Single and combined replacements in a nanobody modelled against a PepSY domain-containing protein

The target was a bacterial PepSY domain-containing protein.

Target sequence: MRTALLSLLCFAATLHADVFTFRRVISDTIGKTFYFGVTGEGLLKTPIWKADADSPPLAPRKADQLATEKFRQLISDAAEWKRERITLEDADDGLHWIYIVRFTYAGISAGLPPFLDVVVLMDGTVVEPKVRENK

Starting nanobody, numbered sequentially along the chain: QVQLQESGGGLVQAGGSLRLSCAASGNTSSIAIMGWYRQAPGKEREFVAGIYSSNPFYADSVKGRFTISRDNAKNTVYLQMNSLKPEDTAVYYCAALDRRNRREYWGQGTQVTVSS

Folding the sequences together gives this model.
Amino acid sequence: MRTALLSLLCFAATLHADVFTFRRVISDTIGKTFYFGVTGEGLLKTPIWKADADSPPLAPRKADQLATEKFRQLISDAAEWKRERITLEDADDGLHWIYIVRFTYAGISAGLPPFLDVVVLMDGTVVEPKVRENK
Amino acid sequence: QVQLQESGGGLVQAGGSLRLSCAASGNTSSIAIMGWYRQAPGKEREFVAGIYSSNPFYADSVKGRFTISRDNAKNTVYLQMNSLKPEDTAVYYCAALDRRNRREYWGQGTQVTVSS
């Protein structure tokens, strides 16, 4: 419940907080909070999903591989986690899209299991999170 | 189809200013994003500045020195470049991103040279 409430509050706040940020994704995991900020300049550097392309510029398998590599750098017990989903989202301009790859703790936990969303852009850039220790 | 024509490039001393213009013509009704990219010799093309609706975005290397603006009536985007440095030397390309067609259009580029 605390993780879900924190995620909702952070999500709502970041969506309205910064004209220069197209998207901000926040996750709370195992005593840490990860903030993934997608900036306008970061997004505008990436290819659009063109009308004549059936597939996005970056394949979902590649996005999964890149996110998994980053996830293993961020989480020391990565083997106890599973990839839950890969989500393709419009960056609200109808042109640029991003991947959100969610990893969820698969072990025993009290309450809702922790999760981590890793953001991958269409040029293969994995967004570097800002990390804050929970107290 | 959209055509882009850049102008305003040239030679300027470090610390000086230039103003680039990019006029869009053709079927421009669904151009959602216009912007500037640059490419120095032997380097990859890099983002400089973009404008979506009325919201400008800048690469970190140009924030505070460059200003992008758009005149919607003329379908023209401007890049005011102040406090120019030799590392700003590059060919500057205008780009337009068409939301309906999901296409990108590019100008031919204009040379900017900043002497020390």
């Amino acid at each position: 419940m605390r993780t879900a409430l924190l995620s909702l509050l952070c999500f709502a706040a970041t969506l309205h907080a910064d004209v220069f940020t197209f998207r901000r994704v926040i996750s709370d995991t195992i005593g840490k909070t990860f903030y993934f900020g997608v900036t306008g300049e970061g997004l505008l550097k990436t290819p659009i999903w063109k009308a004549d392309a059936d597939s996005p510029p970056l394949a979902p398998r590649k996005a999964d591989q890149l996110a998994t590599e980053k996830f293993r750098q961020l989480i020391s017990d990565a083997a106890e986690w599973k990839r839950e989903r890969i989500t393709l989202e419009d960056a609200d301009d109808g042109l640029h899209w991003i991947y959100i790859v969610r990893f969820t703790y698969a072990g025993i936990s009290a309450g809702l299991p922790p999760f981590l969303d890793v953001v991958v852009l269409m040029d293969g850039t994995v967004v570097e999170p800002k990390v804050r220790e929970n107290k | 189809q959209v055509q882009l024509q850049e102008s305003g490039g040239g030679l300027v001393q470090a610390g000086g200013s230039l103003r680039l213009s990019c006029a869009a013509s053709g079927n421009t009704s669904s151009i959602a994003i216009m912007g500037w990219y640059r490419q120095a010799p032997g380097k990859e093309r890099e983002f400089v500045a973009g404008i979506y609706s009325s919201n400008p975005f800048y690469a970190d290397s140009v924030k505070g020195r460059f200003t992008i603006s758009r005149d919607n009536a003329k379908n023209t985007v401007y890049l005011q470049m102040n406090s120019l440095k030799p590392e700003d030397t590059a060919v500057y390309y205008c780009a337009a991103l068409d939301r309906r067609n999901r296409r990108e259009y590019w100008g031919q580029g204009t040379q900017v040279t900043v002497s020390s």

All structures and binding outcomes described here were predicted by computation, and none was measured in an assay.

The first mutant, L97->K in CDR3, was expected to be a much weaker binder than the starting design. The leucine had rested against L95 of the target, whereas with lysine the complex could not be modelled reliably. A charged amine is costly to bury against a hydrocarbon side chain, which probably explained the loss.

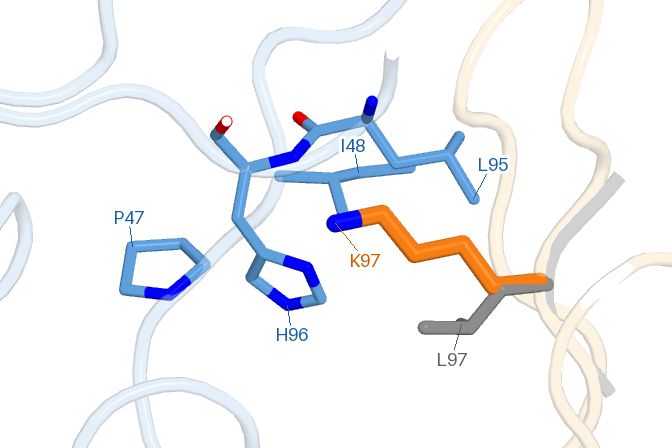
L97->K near target residues P47, I48, L95 and H96, with the old side chain in gray, the new one in orange and the target's residues in blue. The close-ups each come from a single predicted structure, whose polar contacts are dashed; some don't hold up in repeat predictions, and the text doesn't count them.

Y52->N, in CDR2, was expected to give a far weaker binder than the starting design. The tyrosine had lain against the target's F22 and D93 and formed a hydrogen bond with the backbone of D92. The mutant had no dependable binding mode. Asparagine can form hydrogen bonds, but it is short and polar, and presumably could not cover the nonpolar surface around F22.

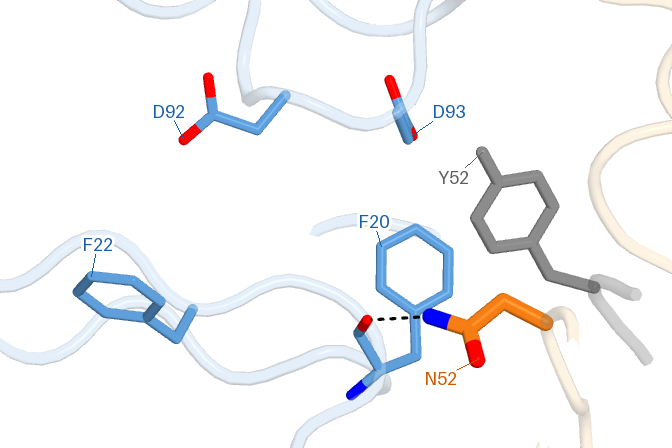
Y52->N beside F20, F22, D92 and D93 of the target.

With I33->N in CDR1, the nanobody was expected to be a much weaker binder. The isoleucine had fitted among target residues L44, D93 and L95, and the placement of the mutant on the target was uncertain. Because the two side chains are of broadly similar size, the likely cause was the introduction of a polar amide next to the target's leucines.

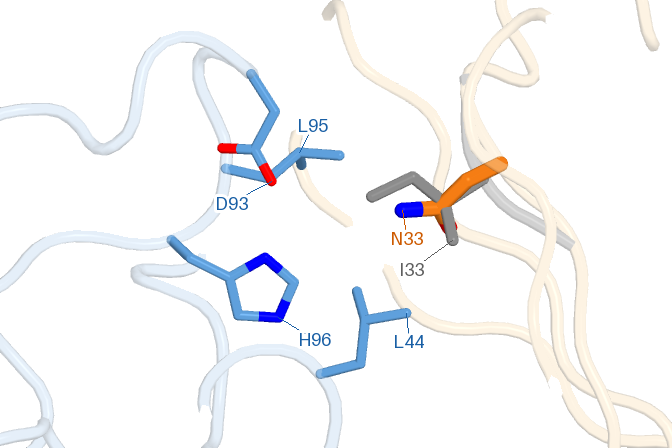
I33->N with target residues L44, D93, L95 and H96.

The combination I33->F + G50->L + Y58->W was expected to be a far weaker binder than the starting design. Besides altering I33, it enlarged CDR2 residues that had only grazed the target, G50 at L44 and Y58 at E41. No trustworthy arrangement of the complex emerged. Every replacement added bulk, so crowding near the target's L44 was plausible, but the effect could not be assigned to any one of them.

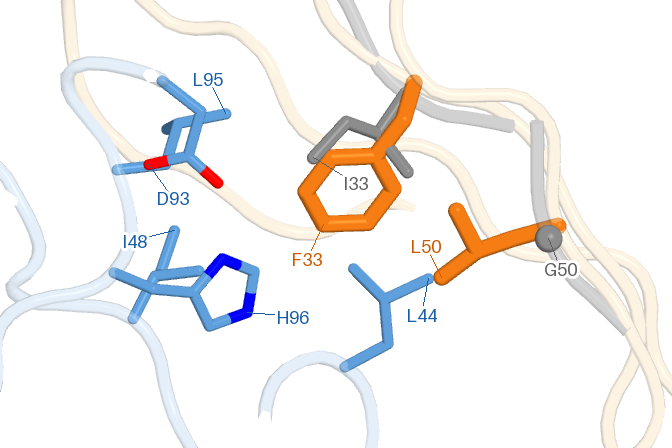
I33->F and G50->L near the target's L44, I48, D93, L95 and H96.

F57->H, in CDR2, was expected to make a stronger binder and became the current lead. The phenylalanine had contacted F20, F22, G40 and L44 of the target, and the histidine kept this set apart from F22. The contacts therefore did not account for the gain, although a somewhat smaller side chain may have been easier to accommodate.

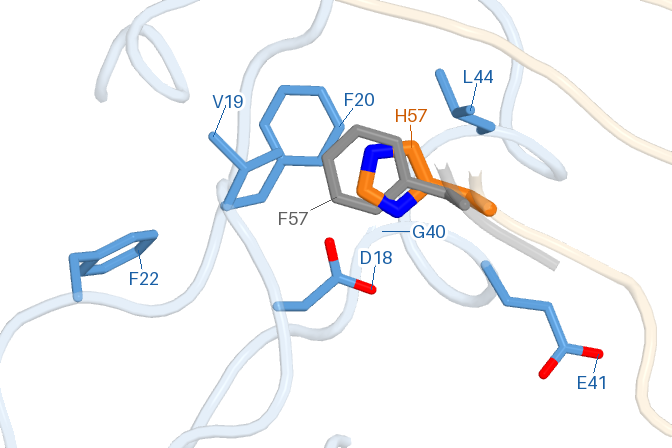
F57->H among target residues F20, F22, G40, E41 and L44.

The mutant A59->P, also in CDR2, was expected to be about as strong a binder as the current lead and was not retained. Proline sat more closely against the target's E41 than alanine had, and the binder's D60 no longer lay near that like charge. However, the backbone hydrogen bond from D60 and the salt bridge from the binder's K63, both to E41, disappeared. These gains and losses may have cancelled.

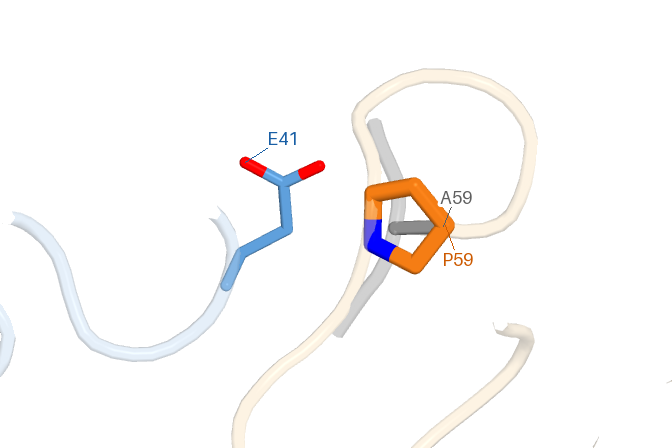
A59->P next to E41 of the target.

L97->F was expected to yield a stronger binder and was carried forward alongside H57. In the current lead, the leucine had made only glancing contact with the target's I48, L95 and H96, whereas the phenylalanine pressed against all of them and against D93. The nanobody also shifted on the target. Its A32 reached D93, and its Y52 gained contact with F22 and a hydrogen bond to D92. In exchange, binder residue H57 left L44, K63 lost its salt bridge with E41, and R99 lost a hydrogen bond to the backbone of D93. The broad ring probably filled a largely nonpolar site that leucine had occupied loosely.

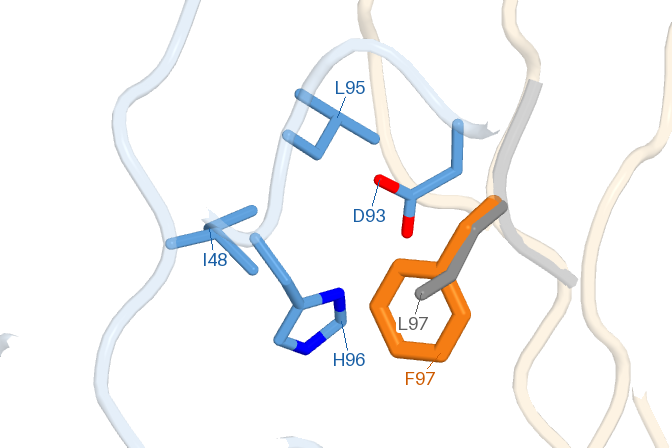
L97->F with the target's I48, D93, L95 and H96.

After A32->K in CDR1, the nanobody was expected to be neither a stronger nor a weaker binder, so the current lead stood. Alanine had touched the target's D93, while lysine extended along both D92 and D93 and formed a salt bridge with D92. The binder's R99 also paired with the target's D90. A positive charge suited this acidic stretch, but exposed ion pairs may have returned little more than the cost of displacing water and ordering long side chains.

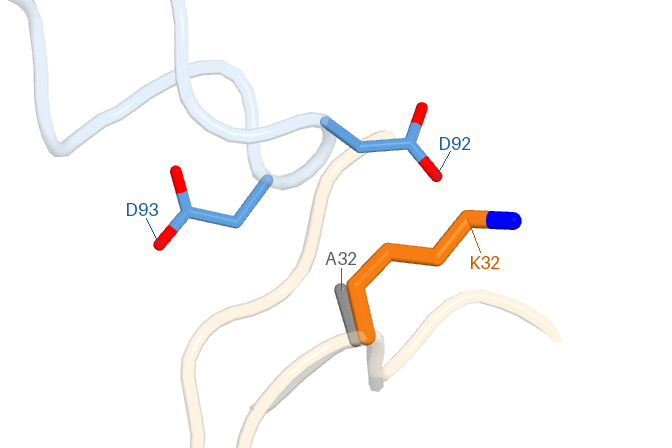
A32->K beside target residues D92 and D93.

Y52->I + N55->G + R103->A was expected to be a binder of similar strength to the current lead and was set aside. The tyrosine's contacts with the target's F22 and D92, including its hydrogen bond, gave way to isoleucine contacts with F20 and L44. Position 55 in CDR2 had no persistent contact in either form, and position 103 in CDR3 remained at the fringe of the interface. As the nanobody moved, its I33 met L95, its R102 made a backbone hydrogen bond with A51, and its E104 met K50. Meanwhile, its A32 and F97 withdrew from D93 and its H57 from F22. Set against the asparagine mutant, this suggested that nonpolar bulk at position 52 mattered more than the tyrosine's hydrogen bond, though the accompanying replacements clouded the comparison.

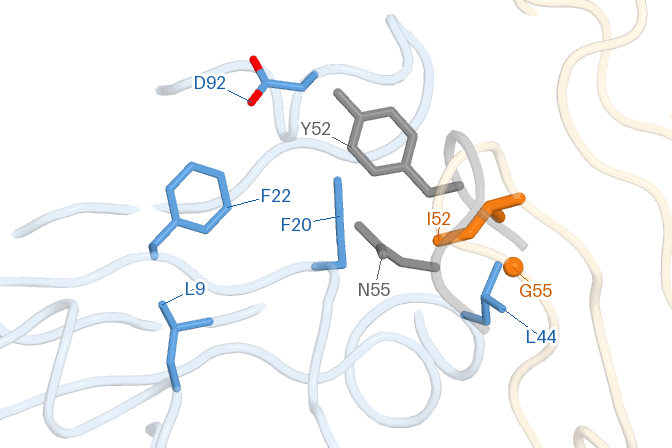
Y52->I and N55->G with F20, F22, L44 and D92 of the target.

The CDR3 replacement E104->P was expected to produce a much weaker binder than the current lead. The glutamate had lain against the target's I48 and formed a salt bridge with K50, and with proline no reliable complex was obtained. Proline removes the charge, but it also restricts the backbone and lacks an amide hydrogen, so it may have distorted the base of CDR3.

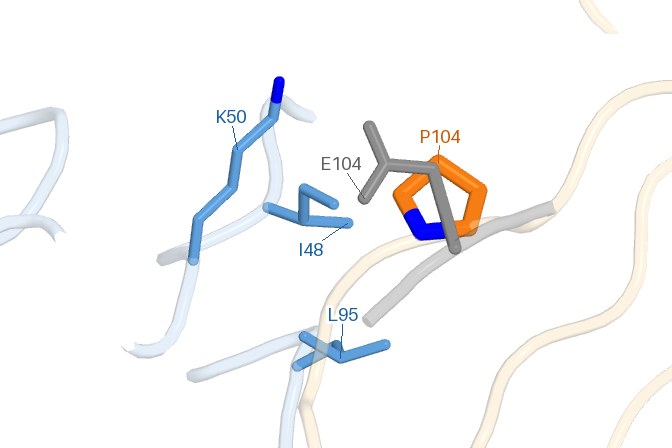
E104->P near target residues I48, K50 and L95.

H57->I was expected to give a stronger binder and joined F97 in the current lead. By this stage the histidine contacted only F22 and G40 of the target, whereas the isoleucine also engaged F20, E41 and L44. Elsewhere, the binder's Y52 gained contact with F20, and its E104 with K50. A compact, branched hydrocarbon seemed to suit the surface between the target's phenylalanines and its helix. Since the original phenylalanine had reached much the same residues yet fared worse than histidine, shape probably mattered as well as hydrophobicity.

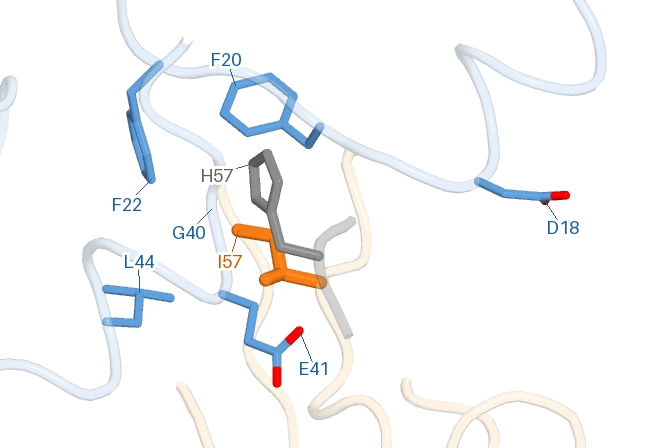
H57->I among the target's F20, F22, G40, E41 and L44.

The mutant A32->K + S53->R + Y58->I was expected to be a stronger binder, and all three replacements were kept. In the preceding lead, neither A32 nor the CDR2 residue S53 had held a lasting contact. Now K32 lay along the target's D92 and D93, and both K32 and R53 formed salt bridges with D92. The binder's R99 gained a salt bridge with D90 and a hydrogen bond to the backbone of D92, while I58, like the tyrosine before it, only brushed E41. The cluster of positive charges around the acidic stretch was a plausible source of the gain. Nevertheless, A32->K alone had made no difference in an earlier lead, and the other replacements were not tested separately, so none could be credited individually.

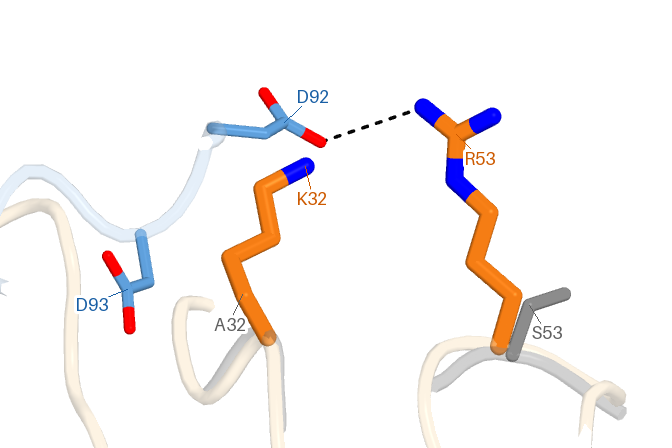
A32->K and S53->R beside D92 and D93 of the target.

F97->I was expected to leave a far weaker binder than the current lead. The ring had spanned target residues I48, D93, L95 and H96, and the isoleucine mutant could not be positioned with any certainty. Hydrophobicity alone was apparently insufficient here. Leucine had been tolerated in earlier designs, so the branching of isoleucine next to the backbone may have mattered along with its smaller size.

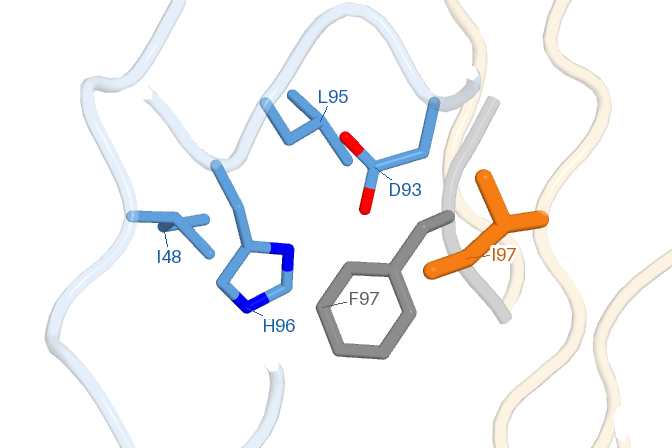
F97->I with target residues I48, D93, L95 and H96.

With K32->R, the nanobody was expected to be an essentially equivalent binder, and lysine was retained. Arginine reproduced the contacts with the target's D92 and D93, including the salt bridge with D92. Either long, basic side chain appeared able to serve at this position.

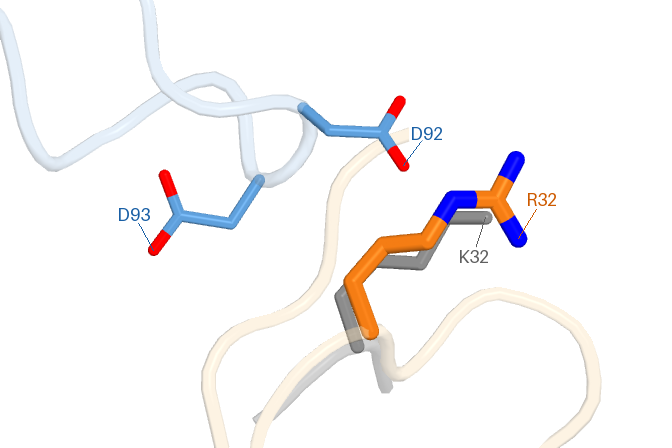
K32->R next to the target's D92 and D93.

E104->D was expected to be a comparable binder to the current lead and was not adopted. The shorter aspartate stayed against the target's I48 but no longer formed the salt bridge with K50. That ion pair therefore seemed dispensable, which made a backbone effect the likelier explanation for the earlier proline result.

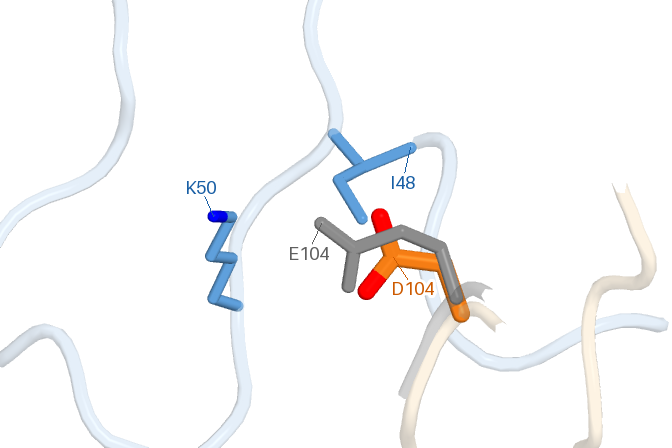
E104->D near I48 and K50 of the target.

R102->M, in CDR3, was expected to bind about as strongly as the current lead, which remained unchanged. Methionine preserved the contact with the target's A51, although the hydrogen bond between the two backbones was lost. Neither that bond nor the arginine's charge appeared to contribute much.

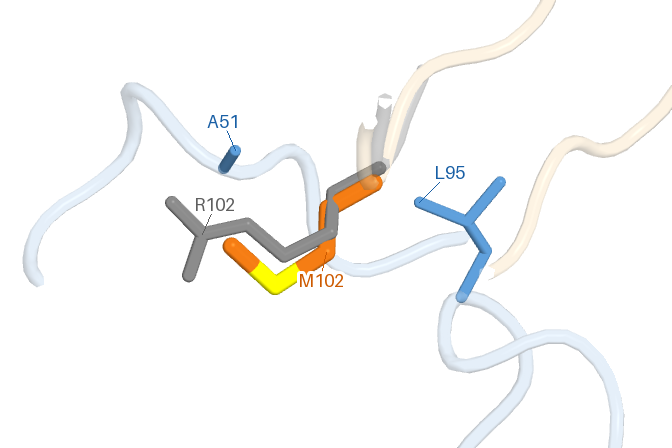
R102->M with target residues A51 and L95.

The best design overall carried A32->K + S53->R + F57->I + Y58->I + L97->F. It was expected to be a much stronger binder than the starting nanobody, and its interface was modelled with confidence.

Final sequence: QVQLQESGGGLVQAGGSLRLSCAASGNTSSIKIMGWYRQAPGKEREFVAGIYRSNPIIADSVKGRFTISRDNAKNTVYLQMNSLKPEDTAVYYCAAFDRRNRREYWGQGTQVTVSS

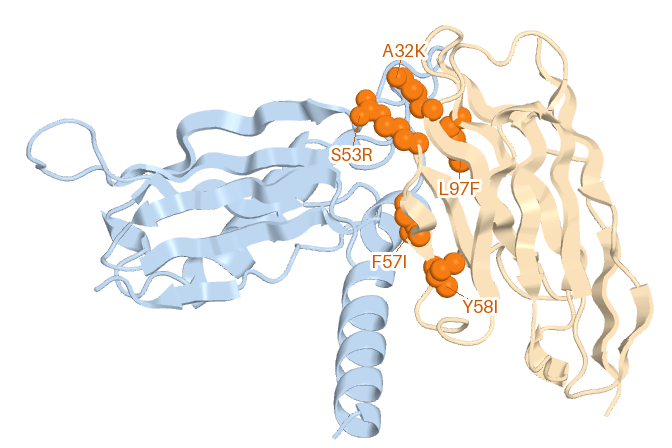
The whole final complex, with the target in pale blue, the binder in pale orange and the side chains that differ from the start as orange spheres.

Taken together, the predictions favored a binder that covered the target's nonpolar surfaces with well-fitting side chains. At binder position 97, they preferred phenylalanine against the target's I48, L95 and H96. At position 57, they preferred isoleucine against F20, F22, G40 and L44, with I33 and a sizeable, largely nonpolar residue such as Y52 covering the adjoining surface. The framework residues Y37 and F47 met the target's helix around L44 in both the starting and final designs, but were never varied.

Around this core, the predictions favored a group of basic residues, at binder positions 32, 53 and 99, facing the target's D90, D92 and D93, although adding lysine at 32 alone brought no gain. Positions 59 and 102 tolerated the replacements tried, and position 104 accepted either acidic residue. The predictions disfavored asparagine at 33 or 52, lysine or isoleucine at 97, proline at 104, and simultaneous enlargement of positions 33, 50 and 58.